Scientist: The target is a DUF4440 domain-containing protein from Sphingomonadales, possibly a single domain of it. The site spans a helix and nearby strands and loops.

The target sequence is: MRIAPLFALLLLAGCEQPPAAPTAEQPQQPAAAPQADVSIETLRRIGDRFDAAQINKDAAALEVLVADDLVFVGSDGQRQDKRGFIAGYTDPDVTFDPIAIKDRVFIPLGPDAGLVGGDVVLSGTSDGQPFASRIRFADTFRRVDGEWRAVHIQSTRVQEPDQP

The starting minibinder, of 81 residues, is: MSDLSPEQKRIVRRTIRRWIRRNGKPETVEELYELKREAKRRLREAGFSKEEVSKFFAKNKALFYGMIANPDEDEDEDEDD

Predicted structure:
């Protein structure tokens, strides 16, 4: 029945601001991260990085830009994985011509996901043979722990009407 | 050019399956390139010319990586299809 709690820790928090201040400076932790959708600018930047890494055969960049559980469906319909995707683009038997992506598509899918698509002619030399293929693609990215990675890539070959 | 792909596909798939049984699934791009070189070697041993092997891989690059990703998918039994 004493006022024993009198000098209680509440009042003696000497290292801190006034009692409300230390814990009341509780905004030390930022408010919960905004839940706005990922911006088109961010998706464009991610897509540009990813496309450059592919054309420049940058295996190290692709390793961090692709999820370990990637599903890749190539333009011929074959389902591949992360290792196949990277190896296909970095294959020393393959060279790529410069590209120009048209009809870009950016679809935010919430704060931590988005789709980047486009229409491109991918061309070059593969195993000593010239190749050229017009594809329409969709790359779906997810952000986990601050890192954006492709989780699904779909490519579709586009044929011209006159071609057999 | 005649279609040599069925025999080449069988040899390549058998090579991939044997590699994976011995080494596990490739975990690095360097292992994938080693497997590609082994598949090329096996095609040459089977009598395909260097040019025929090059044309096979130029035409079937995605199939090759798809076989590695899905070594048992939709395939017949072990060696005899």
């Amino acid at each position: 029945m004493r006022i024993a709690p009198l000098f209680a820790l509440l009042l003696l928090a000497g290292c801190e601001q006034p009692p409300a201040a230390p814990t009341a400076e509780q905004p030390q932790q930022p408010a919960a991260a905004p839940q706005a959708d990922v911006s088109i600018e961010t998706l464009r930047r991610i897509g540009d990085r990813f496309d450059a890494a592919q054309i420049n055969k940058d295996a190290a960049a692709l390793e961090v830009l692709v999820a370990d559980d990637l599903v890749f469906v190539g333009s011929d319909g074959q389902r591949q994985d992360k290792r196949g995707f990277i190896a296909g683009y970095t294959d020393p038997d393959v060279t790529f011509d410069p590209i120009a992506i048209k009809d870009r598509v950016f679809i935010p899918l919430g704060p931590d996901a988005g789709l980047v698509g486009g229409d491109v002619v991918l061309s070059g030399t593969s195993d000593g043979q010239p190749f050229a293929s017009r594809i329409r693609f969709a790359d779906t990215f997810r952000r986990v722990d601050g890192e954006w990675r492709a989780v699904h890539i779909q490519s579709t070959r586009v044929q011209e009407p006159d071609q057999p | 050019m005649s279609d040599l792909s069925p025999e080449q596909k069988r040899i390549v798939r058998r090579t991939i399956r044997r590699w994976i049984r011995r080494n596990g699934k490739p975990e690095t791009v360097e292992e994938l390139y080693e497997l590609k070189r082994e598949a090329k070697r096996r095609l040459r041993e089977a009598g395909f010319s260097k040019e025929e092997v090059s044309k096979f891989f130029a035409k079937n690059k995605a199939l090759f990586y798809g076989m590695i990703a899905n070594p048992d998918e939709d395939e017949d039994e072990d060696e005899d299809d």

Colleague: Every structure and binding effect here is computed, not measured.

Scientist: What does Y65P+G66Q do in the binder's fourth helix?

Colleague: Tyr65 rests against target Gln80, Gly84, Ala87 and Gly88 and hydrogen-bonds to Asp91, while Gly66 grazes target Gln78 to Gln80. The pair is predicted to be severely damaging. No reliable binding arrangement emerges. Proline removes the ring and may break the helix, but either change could be responsible.

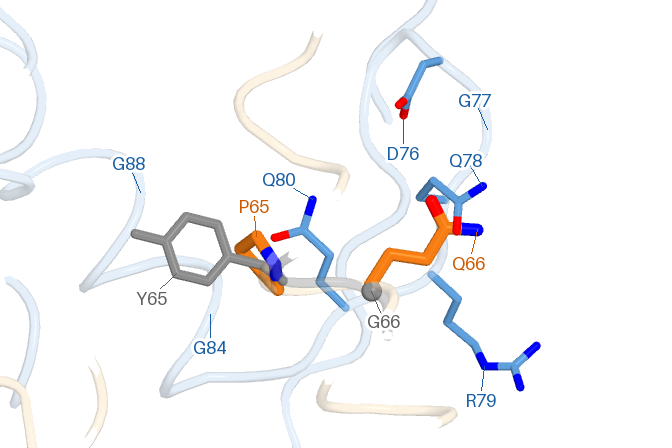
Y65P+G66Q is overlaid on the earlier pose near target Gln78, Gln80 and Gly88, with old side chains gray, new ones orange and target residues blue. Throughout, dashed lines are the polar contacts of just the one model drawn; some don't hold up in repeat predictions, and the text doesn't count them.

Scientist: And A58Y, in the third helix?

Colleague: Ala58 touches target Gln129. This change is predicted to be strongly damaging. Tyrosine also reaches target Phe131, but binder Ala69 leaves target Gln80 and Asp81. The bulky ring may shift how the binder sits.

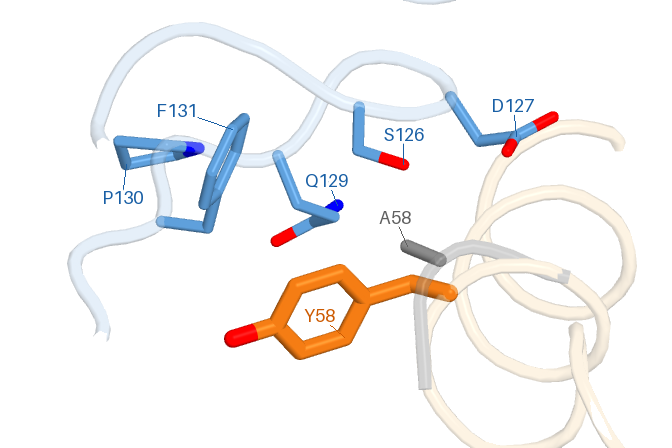
A58Y is shown with target Gln129 and Phe131.

Scientist: What about T28S+A62Q?

Colleague: Thr28, in a loop, brushes target Arg83, and Ala62, in the fourth helix, meets target Gln78. Together the changes are predicted to be advantageous, making this the current lead. Ser28 stays peripheral, while Gln62 hydrogen-bonds to target Gln80. Binder Ser54, Leu63 and Asn70 gain hydrogen bonds to target Asp127, Asp76 and Gln78, respectively. This polar network probably helps, though neither change is isolated.

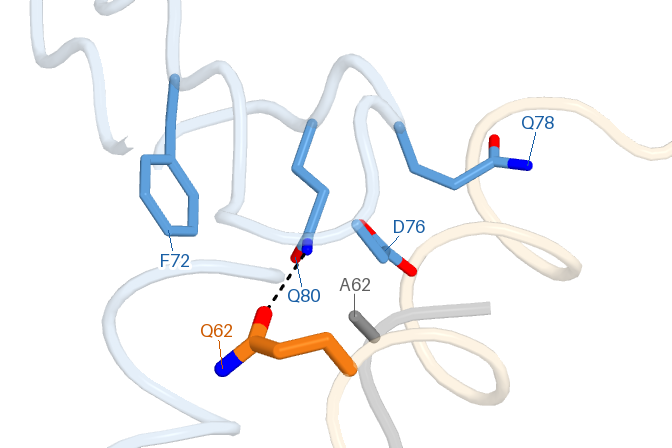
A62Q appears among target Phe72, Asp76, Gln78 and Gln80.

Scientist: How does S54N fare?

Colleague: Ser54, in the third helix, hydrogen-bonds to the backbone of target Asp127. Asparagine is predicted to be tolerated, without gain, so serine stays. It keeps the contact but loses the bond, perhaps offset by a salt bridge from binder Glu73 to target Arg79.

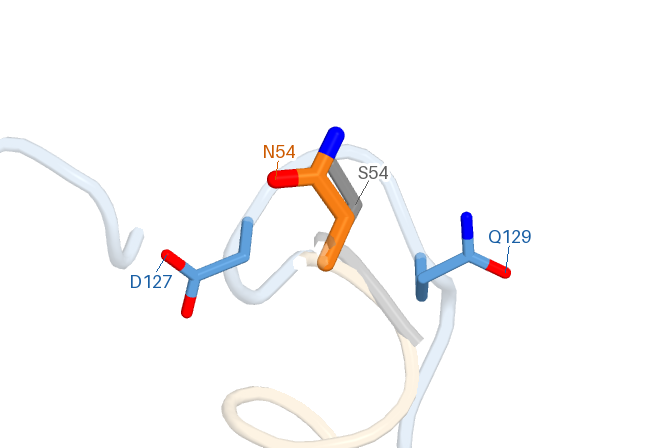
S54N is drawn beside target Asp127 and Gln129.

Scientist: What happens with K61L, in the loop before the fourth helix?

Colleague: Lys61 lies against target Val94 and Phe131. Leucine is predicted to be advantageous and joins the current lead. It only skims the target around Val94, while binder Ala69 regains target Gln80. The contacts explain little, though removing a charge from nonpolar surroundings may help.

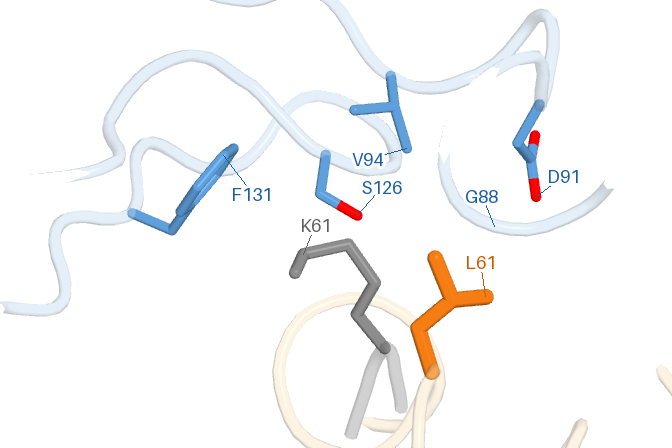
K61L is shown near target Val94, Ser126 and Phe131.

Scientist: And S54H?

Colleague: In the current lead, Ser54 only grazes target Asp127 and Gln129. The change is predicted to be neutral and is not kept. Histidine hydrogen-bonds to the backbone of target Asp127, perhaps merely replacing a bond to water.

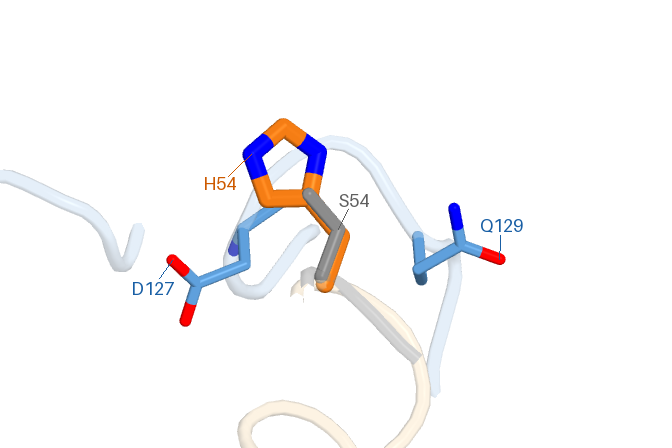
S54H appears with target Asp127 and Gln129.

Scientist: What comes of Y33N+Y65Q?

Colleague: Tyr33, in the second helix, engages target Ala87, Thr90, Asp91 and Pro92 through packing and hydrogen bonds. Tyr65 covers target Ala87 and Gly88 and bonds to Asp91. Replacing both is predicted to be damaging. Asn33 hardly reaches the target, Gln65 meets target Gly84, and both tyrosines' hydrogen bonds vanish. The smaller amides probably cannot cover this surface, though their separate effects are unknown.

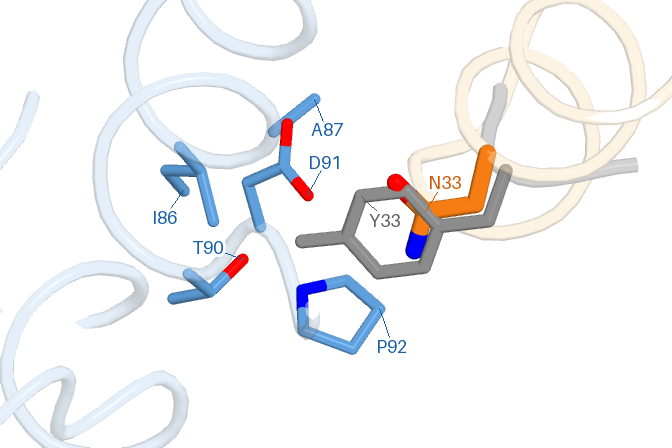
Y33N is drawn with target Ala87, Thr90, Asp91 and Pro92.

Scientist: How about K36E+K55I?

Colleague: Lys36, in the second helix, forms salt bridges with target Asp91, Asp93 and Asp127. Lys55, in the third, leans on target Gln129. This variant is predicted to be severely damaging, and the complex has no dependable structure. Glutamate facing aspartates suggests repulsion, although isoleucine may contribute.

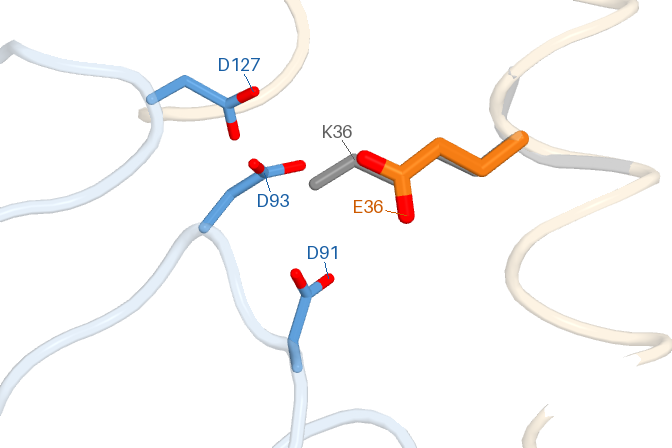
K36E is overlaid on the earlier pose beside target Asp91, Asp93 and Asp127.

Scientist: What does L63T do in the fourth helix?

Colleague: Leu63 touches target Gln78, and its backbone bonds to target Asp76. Threonine is predicted to be tolerated, leaving the current lead unchanged. It keeps the backbone bond and trades the packing for another hydrogen bond to Asp76, apparently an even exchange.

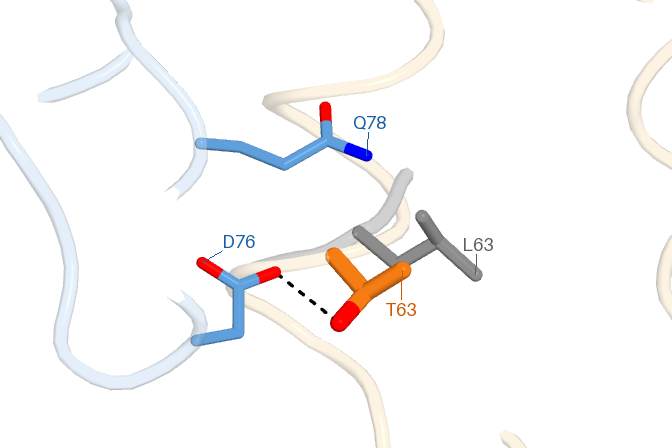
L63T is shown with target Asp76 and Gln78.

Scientist: And K55R?

Colleague: Lys55 rests on target Gln129. The swap is predicted to be neutral, so lysine remains. Arginine makes only glancing contact there, suggesting this packing matters little.

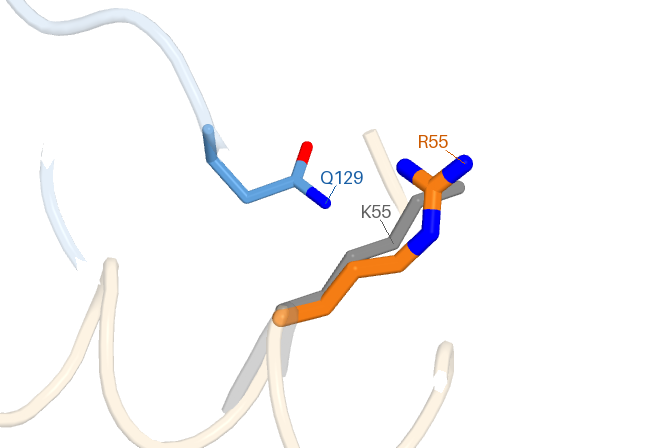
K55R appears beside target Gln129.

Scientist: What about A58I?

Colleague: Ala58 now sits against target Ser126 and Gln129. Isoleucine is predicted to be damaging. It adds target Phe131, while binder Lys36 loses target Asp127 and binder Lys55 loses target Gln129. As with tyrosine, extra bulk seems to disturb the fit despite adding contact.

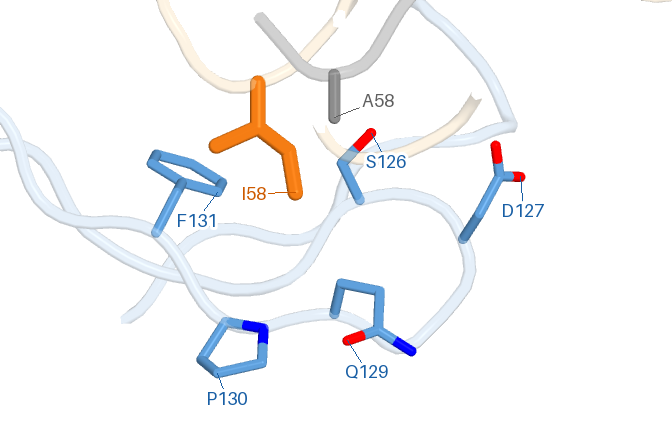
A58I is drawn with target Ser126, Gln129 and Phe131.

Scientist: How does Y33R+Q62F compare?

Colleague: Tyr33 holds the patch around target Thr90, and Gln62 bonds to target Gln80. The combination is predicted to be tolerated but is not carried forward. Arg33 preserves much of tyrosine's packing and bonding. Phe62 nestles against target Phe72, Phe85, Gly88 and Tyr89, with its backbone bonding to Gln80. Each may be an adequate substitute, or a gain may mask a loss.

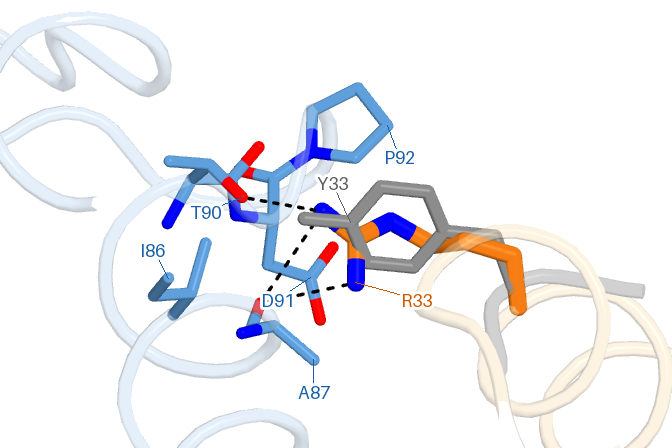
Y33R is shown near target Ala87, Thr90, Asp91 and Pro92.

Scientist: And L63Y?

Colleague: Leu63 contacts target Asp76 and Gln78. Tyrosine is predicted to be neutral and is set aside. The same contacts persist, so its hydroxyl seems to add nothing.

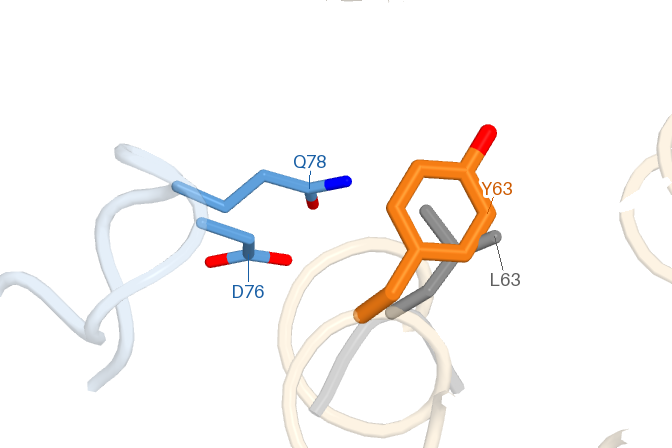
L63Y appears with target Asp76 and Gln78.

Scientist: What of L63F?

Colleague: Against the same leucine, touching target Asp76 and Gln78, phenylalanine is predicted to be tolerated, and leucine stays. Both contacts survive, and binder Glu73 pairs with target Arg79. A hydrogen bond made through the backbone may explain this position's flexibility about side chains.

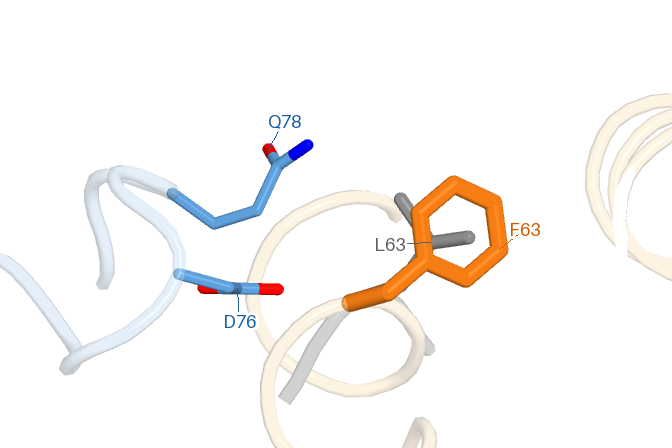
L63F is drawn beside target Asp76 and Gln78.

Scientist: What does E27R do?

Colleague: Glu27, in a loop, just brushes target Arg83. Reversing its charge is predicted to be neutral and is not adopted. Arginine also scarcely reaches Arg83, so charge probably counts for little here.

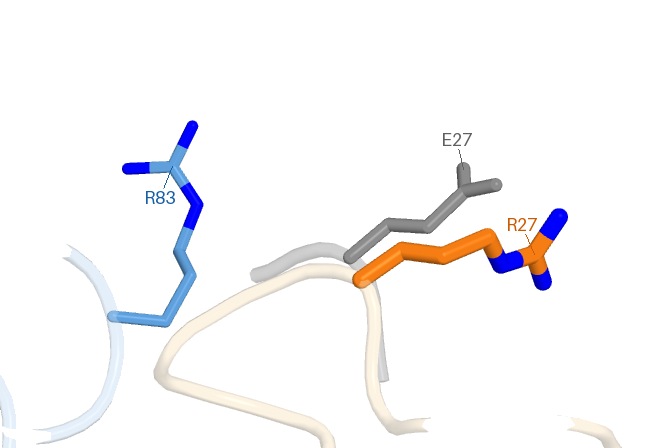
E27R is shown near target Arg83.

Scientist: And I68T, in the fourth helix?

Colleague: Ile68 has no consistent contact with the target. The change is predicted to be advantageous and enters the current lead. Threonine makes no lasting contact either. Binder Leu61 settles onto target Val94 and Phe131, while binder Lys36 loses target Asp127 and binder Ala58 loses target Gln129. An indirect adjustment is plausible, but the contacts don't establish the cause.

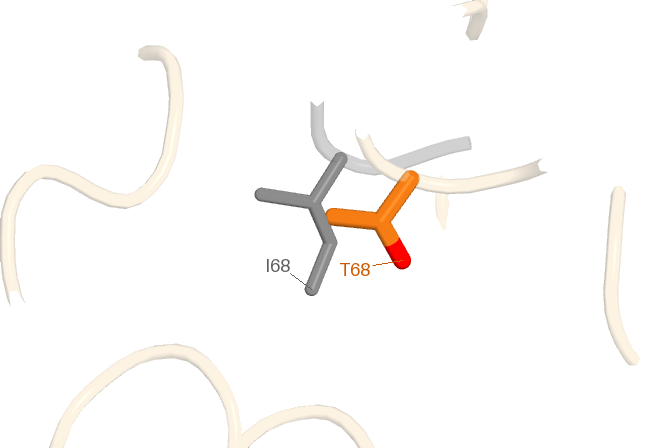
I68T is shown with no target residue close enough to draw.

Scientist: Which design comes out best overall?

Colleague: The one carrying T28S+K61L+A62Q+I68T, predicted to be far better than the start: MSDLSPEQKRIVRRTIRRWIRRNGKPESVEELYELKREAKRRLREAGFSKEEVSKFFAKNLQLFYGMTANPDEDEDEDEDD

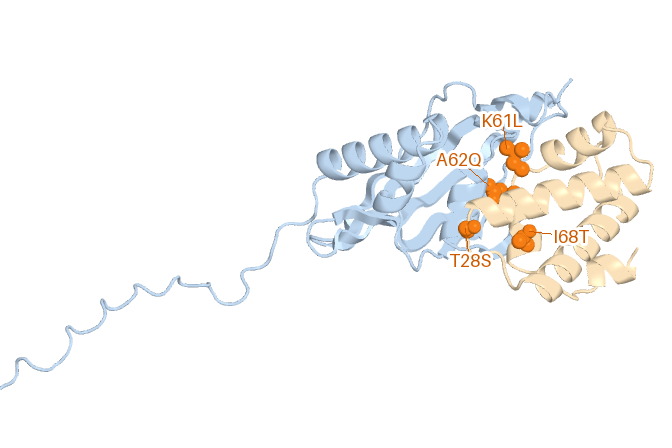
The final complex has the target in pale blue and the binder in pale orange, with changed side chains as orange spheres.

Scientist: So what does this target want from a binder?

Colleague: The predictions favor large side chains that both pack and hydrogen-bond around target Ala87 to Pro92, as binder Tyr33 and Tyr65 do. Arginine at 33 is tolerated alongside Phe62. They also favor positive charge facing target Asp91, Asp93 and Asp127, supplied by binder Lys36 and Lys40, although Lys40 is never varied.

Elsewhere on the binder, they favor a small residue at 58, leucine over lysine at 61 near target Val94 and Phe131, and threonine over isoleucine at 68. Glutamine at 62, reaching target Gln80, is favored together with Ser28. Binder positions 27, 54, 55 and 63 accept the single changes tried without benefit.

The predictions argue against bulk at 58 and, on the evidence of paired changes only, against negative charge at 36, proline at 65, and small amides in place of both tyrosines.